Biochemist: The target is a DUF1330 domain-containing protein from Flavobacteriaceae: MGEQHYVNMNTEQVSDFANNQSKDSVVMLNMVKYKAVVPETGMTGKESYKEYMRQATPFFLKANAEIVFYGSPKHMLIGPEEDILWDDVLIVKYNSVTDFMSMIMDKGYPSNLRAQALLDSRLIHCTPNQKK

The starting nanobody, numbered sequentially along its chain, is: EVQLVESGGGLVQPGGSLRLSCAASRFTISGAFLYWVRQAPGKGLEWVSEISAKDGTKQYPDSVKGRFTISRDNAKNTLYLQMNSLRPEDTAVYYCAALNFSFDSESKGSALYRGQGTLVTVSS

Predicted structure:
Amino acid sequence: MGEQHYVNMNTEQVSDFANNQSKDSVVMLNMVKYKAVVPETGMTGKESYKEYMRQATPFFLKANAEIVFYGSPKHMLIGPEEDILWDDVLIVKYNSVTDFMSMIMDKGYPSNLRAQALLDSRLIHCTPNQKK
Amino acid sequence: EVQLVESGGGLVQPGGSLRLSCAASRFTISGAFLYWVRQAPGKGLEWVSEISAKDGTKQYPDSVKGRFTISRDNAKNTLYLQMNSLRPEDTAVYYCAALNFSFDSESKGSALYRGQGTLVTVSS
Repeated sequence: MGEQHYVNMNTEQVSDFANNQSKDSVVMLNMVKYKAVVPETGMTGKESYKEYMRQATPFFLKANAEIVFYGSPKHMLIGPEEDILWDDVLIVKYNSVTDFMSMIMDKGYPSNLRAQALLDSRLIHCTPNQKK
Repeated sequence: EVQLVESGGGLVQPGGSLRLSCAASRFTISGAFLYWVRQAPGKGLEWVSEISAKDGTKQYPDSVKGRFTISRDNAKNTLYLQMNSLRPEDTAVYYCAALNFSFDSESKGSALYRGQGTLVTVSS
């Protein structure tokens, strides 16, 4: 395992998250870097990610997901210039741990399409420090 | 801002038909993936239809396939759901939704929109 390309869930972290008894909403910081070409389909990574989002939308809606931000990083104003910026950032809010877990555990959820589109990603669970 | 407004719900007998409309404002439906979802009393949301903006491909779960038809009119910026052979289990609040990856200059802060819903009751 020489390269660390993170496109699938960390089993231990998911277990810890799922056992989190907080009743608070969950905010997911999702940073993605697309493949240039997806070998399985010949599509670009970004095109393939759009297809993932299309197929995933019924599951997002069922989970009461709210996409509160969707954007493309442009400038590294603080940080190493030589590091590659993420291609896109999505911030998605869910009402609960249970809503998010039910979504990703649904047998129809297209996690394989997401993984196929991406060279690398981060999915980070956050809680707001400011109320409302 | 962006609004999706459903209409056409009401009370109908089993076996009857209804046509739902979803009018979009400040949002052009032609470039979006469009969906109908529903929520029965005491239940979670259930997907009931999708139409692709590009090629018009329509998709349905088995529970409504053959009875429901999604369509759209880009000139009127309106999405439709024709519901035939209605059953008591179709009773729900119906929502239209849109996933927009082709942002126009008026889109702000979200790629996913859902309307307020319209109630359909199927009862004798």

Every structure and binding effect discussed here is computed rather than measured.

What does Ser110Glu do? This serine in the binder's CDR3 hydrogen-bonds to the backbone of target Ile67.

Structural biologist: Predicted binding is essentially unchanged, so the starting design remains the parent, the one we mutate next. Glutamate finds no lasting contact, suggesting that this hydrogen bond is dispensable.

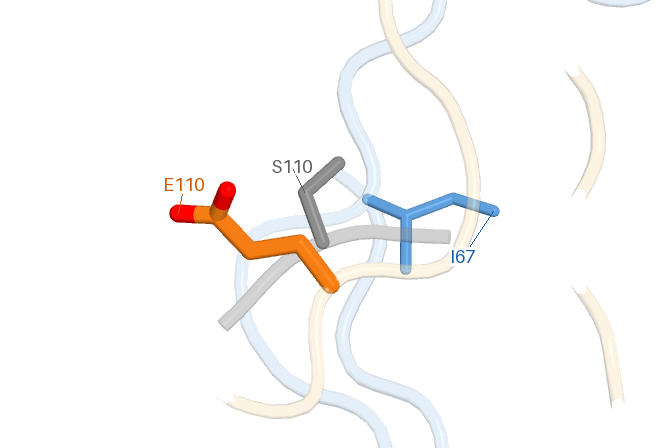
Ser110Glu near target Ile67, with the old side chain gray, the new one orange and the target blue. Each close-up shows one of several predicted models, with close polar atoms joined by dashes; the text counts only contacts that most of the models share.

Biochemist: What about Phe33Glu in CDR1 with Glu50Asn in CDR2? Both original residues lie against target Arg54, and Glu50 forms a salt bridge with it.

Structural biologist: The modelled interaction gets weaker. Glu33 still meets the arginine, but neutral Asn50 only grazes it. Losing the salt bridge may matter, though either mutation could contribute.

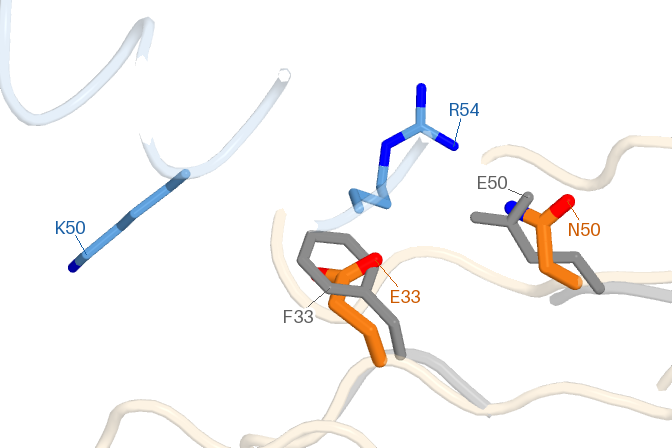
Phe33Glu and Glu50Asn beside target Lys50 and Arg54.

Biochemist: Phe101 in CDR3 rests against target Lys50, Met53 and Tyr70. How does Phe101Leu fare?

Structural biologist: It is predicted to be harmless, but the parent stays. Leucine keeps those partners, and binder Ala111 gains contact with Tyr70. A smaller hydrophobic side chain apparently suffices.

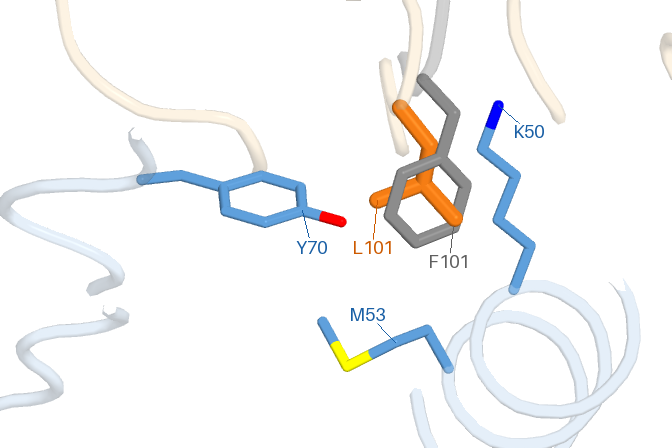
Phe101Leu with target Lys50, Met53 and Tyr70.

Biochemist: And Phe101His at that patch, together with Gln59Met in CDR2, where glutamine just brushes target Arg54?

Structural biologist: Predicted binding is reduced. Met59 stays peripheral, while His101 keeps only a glancing contact with target Lys50. Histidine may be too polar for this patch, although its effect isn't isolated.

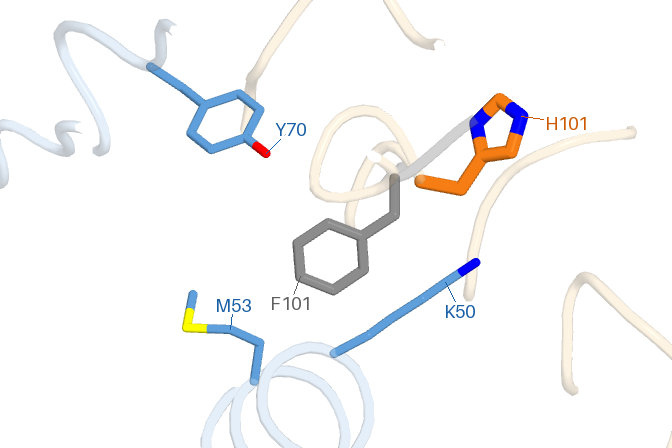
Phe101His with target Lys50, Met53 and Tyr70.

Biochemist: Tyr35 in CDR1 hydrogen-bonds to the backbone of target Arg54 and leans on Thr57 and Pro58. What if Tyr35Pro accompanies Phe101Tyr?

Structural biologist: The calculation strongly disfavors the pair and gives no reliable binding pose. Proline cannot supply tyrosine's hydrogen bond and might distort the binder's backbone, but Tyr101 could share the blame.

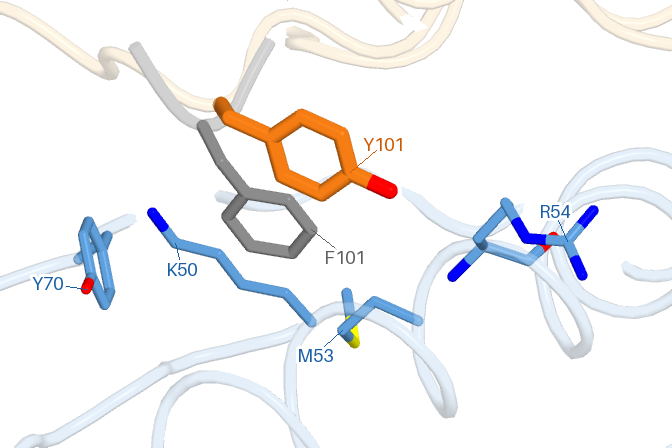
Phe101Tyr with target Lys50, Met53, Arg54 and Tyr70.

Biochemist: Suppose Tyr35Asp replaces that same tyrosine, while Gln59Trp enlarges the residue skimming target Arg54?

Structural biologist: Predicted binding is greatly reduced, and the binder's placement is uncertain. Aspartate is probably too short to reach tyrosine's partners, though the bulky tryptophan may also interfere.

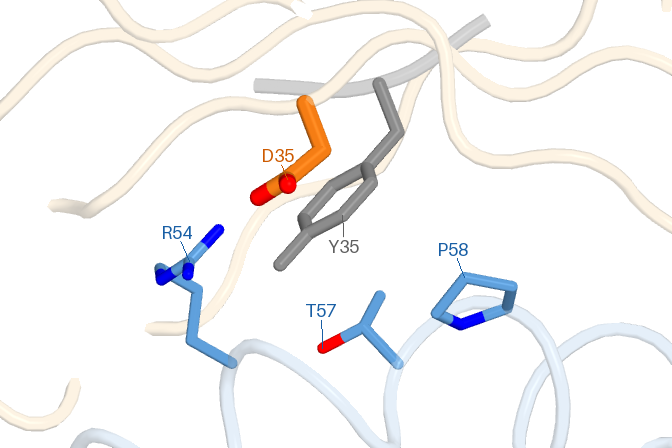
Tyr35Asp near target Arg54, Thr57 and Pro58.

Biochemist: What does Phe33Leu do alone, replacing the ring against target Arg54?

Structural biologist: It is predicted to be very harmful. No dependable pose emerges, so the reason is conjecture: a flat ring may suit arginine's planar charged group better than branched leucine does.

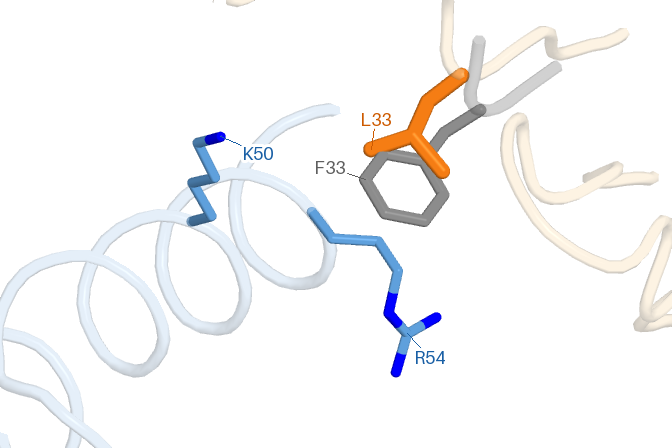
Phe33Leu beside target Lys50 and Arg54.

Biochemist: And Tyr35His alone, changing the ring that meets target Arg54, Thr57 and Pro58?

Structural biologist: The modelled interaction weakens, and its geometry is doubtful. Histidine is aromatic and can form hydrogen bonds, but perhaps lacks the reach to do both of tyrosine's jobs.

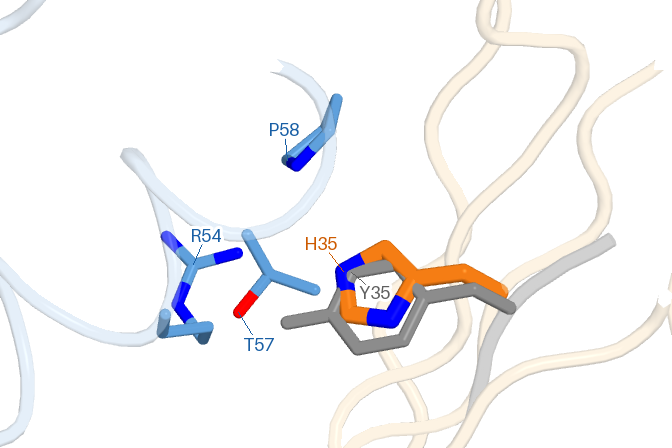
Tyr35His near target Arg54, Thr57 and Pro58.

Biochemist: How about Phe33Trp with Phe101Gln, replacing the rings on target Arg54 and the Met53 patch, respectively?

Structural biologist: This design is disfavored. Trp33 stays against Arg54, and Gln101 hydrogen-bonds to the backbone of target Lys50, but the binder shifts. Its Tyr35 loses the hydrogen bond and meets target Leu61, its Leu99 moves from target Met53 to Arg54 and Thr57, and its Glu50 loses packing against Arg54. The new contacts apparently don't compensate.

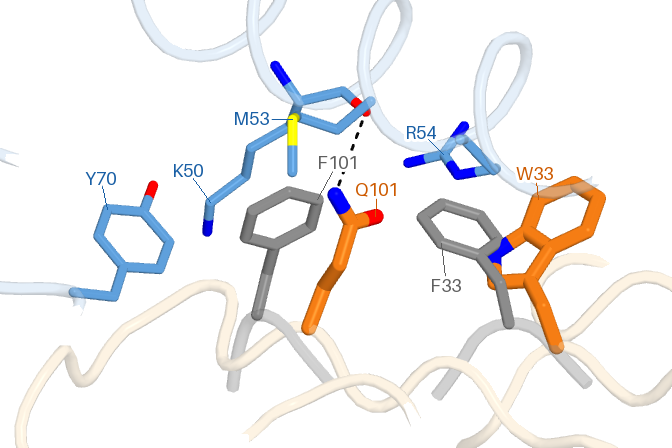
Phe101Gln and Phe33Trp with target Lys50, Met53, Arg54 and Tyr70.

Biochemist: Phe103 in CDR3 sits against target Tyr70. What happens with Phe103Pro?

Structural biologist: Predicted binding is improved, and this becomes the parent. Proline makes no persistent target contact here, so contacts don't explain the gain. It might hold the loop in a useful shape.

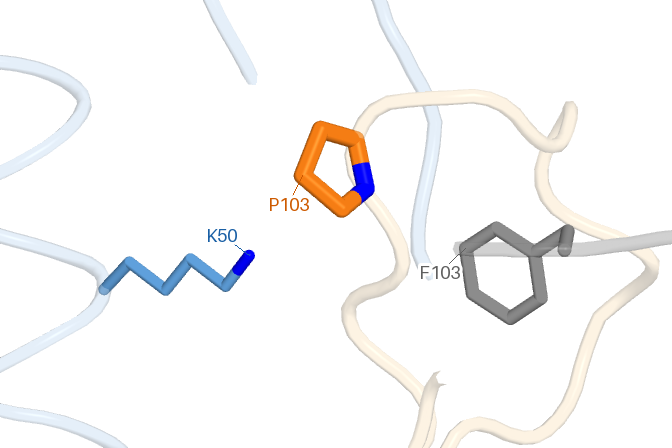
Phe103Pro near target Lys50, with the old binder overlaid on the new pose.

Biochemist: In this parent, Phe101 also reaches target Leu90, and binder Tyr35 keeps its original partners. What of Tyr35Arg with Phe101Tyr?

Structural biologist: The modelled interaction gets much weaker, with no trustworthy pose. A positive charge near target Arg54 could be repelled, but the two mutations can't be separated.

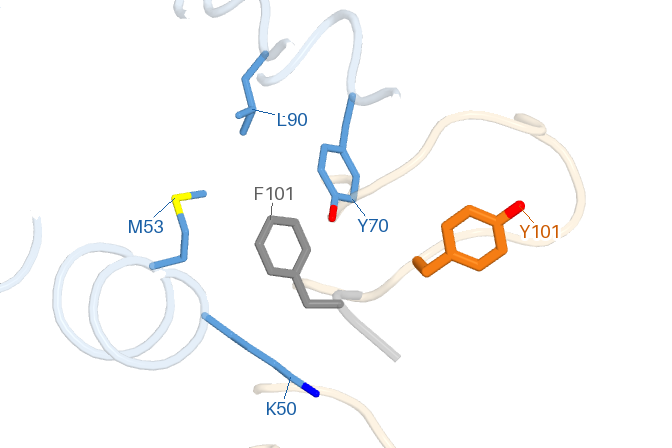
Phe101Tyr overlaid on the parent's pose, with target Lys50, Met53, Tyr70 and Leu90.

Biochemist: Binder Phe33 now touches both Lys50 and Arg54 on the target. What about Phe33Glu by itself?

Structural biologist: It is predicted to be harmful. Glutamate lies against Arg54 and forms a salt bridge, yet binder Tyr35 loses contact with target Pro58. An ion pair competing with water may be worth less than the ring's packing.

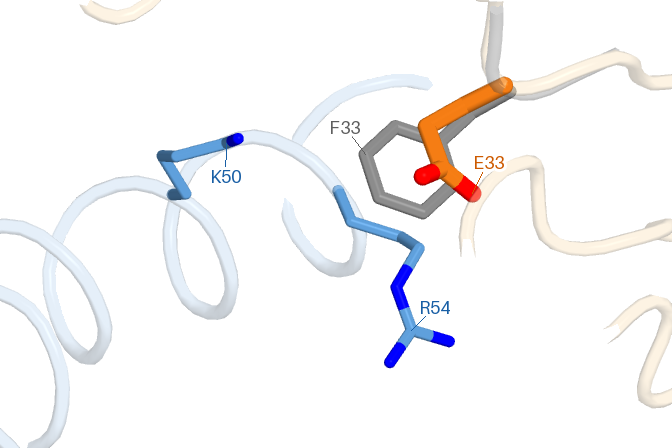
Phe33Glu beside target Lys50 and Arg54.

Biochemist: And Ser107Gly, at a CDR3 position with no regular target partner?

Structural biologist: Predicted binding stays about the same, and the parent is kept. Glycine doesn't engage the target either, which probably explains the indifference.

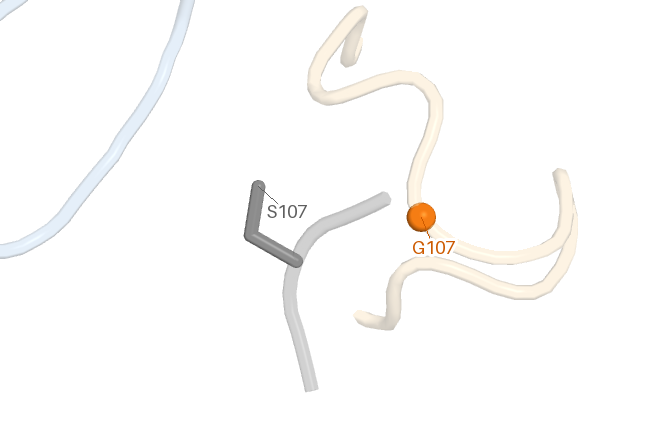
Ser107Gly, with the old binder overlaid on the new pose and no target residue close enough to draw.

Biochemist: Lys54 in the binder's CDR2 has no stable contact, and Ser102 in CDR3 only grazes target Lys50. What do Lys54Tyr and Ser102Asp do together?

Structural biologist: The calculation favors them, and both carry forward. Tyr54 rests on target Lys50 and hydrogen-bonds to the backbone and side chain of target Glu51. Asp102 brushes target Lys50 and Tyr70, while binder Pro103 gains contact with target Tyr34. Tyrosine's contacts may help, as may a more negative binder beside target Lys50 and Arg54.

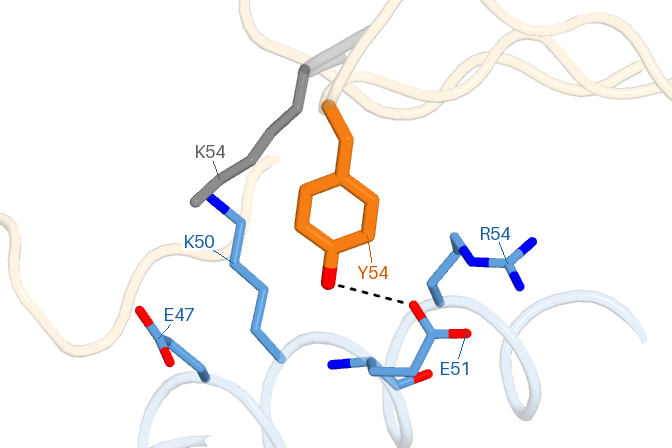
Lys54Tyr among target Glu47, Lys50, Glu51 and Arg54.

Biochemist: Binder Phe101 now contacts target Tyr49, Lys50, Met53 and Tyr70. What if Phe101Ile comes with Tyr35Gln, at the tyrosine bonded to target Arg54?

Structural biologist: Predicted binding is sharply reduced, leaving the pose unresolved. Since leucine is tolerated at 101, losing Tyr35 seems the likelier cause, though isoleucine branches differently and could also fit poorly.

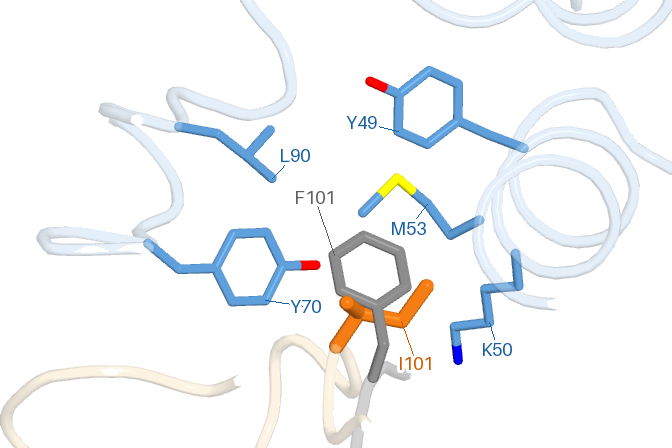
Phe101Ile with target Tyr49, Lys50, Met53, Tyr70 and Leu90.

Biochemist: Binder Glu50 pairs with target Arg54, and Leu99 in CDR3 touches target Met53. How do Glu50Asp and Leu99Trp fare?

Structural biologist: Together they are predicted to be very harmful, and the binder can't be placed reliably. The shorter acid might miss the arginine, or tryptophan might crowd the target helix.

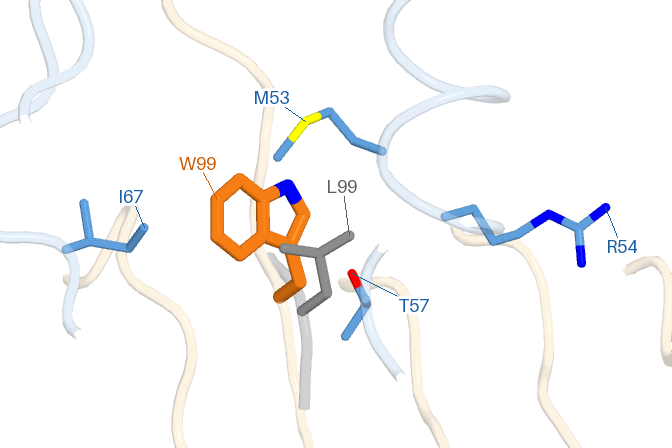
Leu99Trp near target Met53, Arg54, Thr57 and Ile67.

Biochemist: What about Phe101Trp at the Met53 patch, with Pro103Gly? In this parent, the proline touches target Tyr34, Lys46 and Lys50.

Structural biologist: The modelled interaction gets stronger, making this the parent. Trp101 keeps target Tyr49, Lys50, Met53 and Tyr70, adds Leu90 and hydrogen-bonds to Tyr70. Gly103 has no lasting contact, and binder Tyr54 loses its bond to the backbone of target Glu51. The larger ring plausibly fills the patch better, perhaps aided by glycine's flexibility.

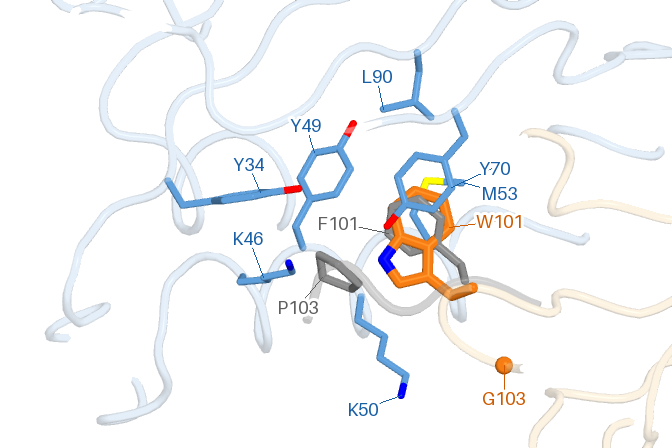
Phe101Trp and Pro103Gly with target Tyr34, Lys46, Tyr49, Lys50, Met53, Tyr70 and Leu90.

Biochemist: And Trp101Met at that patch, with Glu50Tyr replacing the salt-bridge partner of target Arg54?

Structural biologist: Predicted binding is reduced. Tyr50 meets Arg54 without a salt bridge. Met101 loses target Leu90 but keeps the other partners, bonding to Tyr70 through its own backbone. Binder Ala111 also gains Tyr70, while binder Tyr54 and Arg114 lose packing against target Lys50 and Leu61, respectively. Lost charge pairing and reduced packing could both contribute.

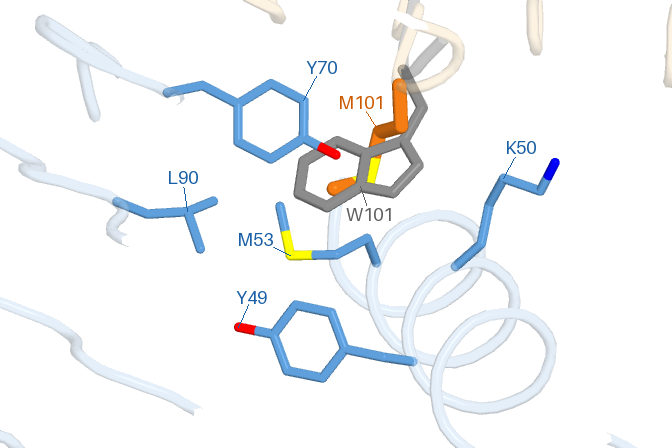
Trp101Met with target Tyr49, Lys50, Met53, Tyr70 and Leu90.

Biochemist: Which design comes out best overall?

Structural biologist: The one carrying Lys54Tyr, Phe101Trp, Ser102Asp and Phe103Gly, whose predicted binding is greatly improved over the start: EVQLVESGGGLVQPGGSLRLSCAASRFTISGAFLYWVRQAPGKGLEWVSEISAYDGTKQYPDSVKGRFTISRDNAKNTLYLQMNSLRPEDTAVYYCAALNWDGDSESKGSALYRGQGTLVTVSS

Its interface is confidently modelled and includes a salt bridge from Asp102 to target Lys50.

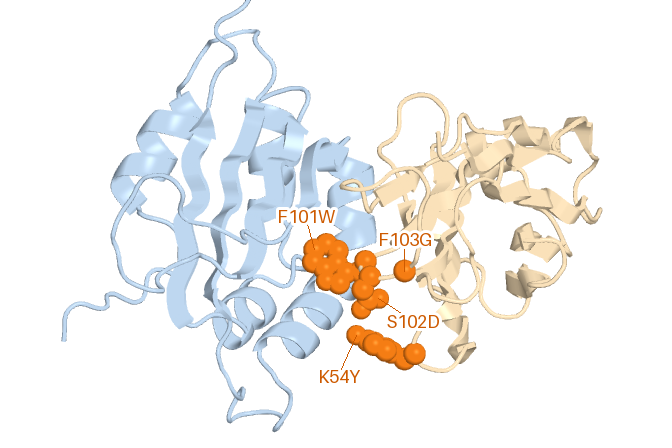
The final complex, with the target pale blue, the binder pale orange and side chains that differ from the start as orange spheres.

Biochemist: So what does this target want from a binder?

Structural biologist: The predictions favor aromatic and acidic side chains around the target helix bearing Lys50 and Arg54. On the binder, that means Phe33 against both, Tyr35 reaching the helix backbone, Tyr54 bonding to target Glu51, and Glu50 and Asp102 supplying salt bridges. Position 101 suits a hydrophobic side chain, with tryptophan best when accompanied by Gly103. Support for the choices at 50, 54 and 102, and for that tryptophan, comes from paired mutations.

Binder Leu45, Trp47, Ala97, Leu99 and Leu112 add modelled hydrophobic packing around target Met53, Pro58 and Leu61, though none is varied alone. Binder positions 107 and 110 appear tolerant.

The calculation disfavors leucine or glutamate at 33, every design that replaces Tyr35 or Glu50, and the pairs that put histidine or glutamine at 101 or tryptophan at 99.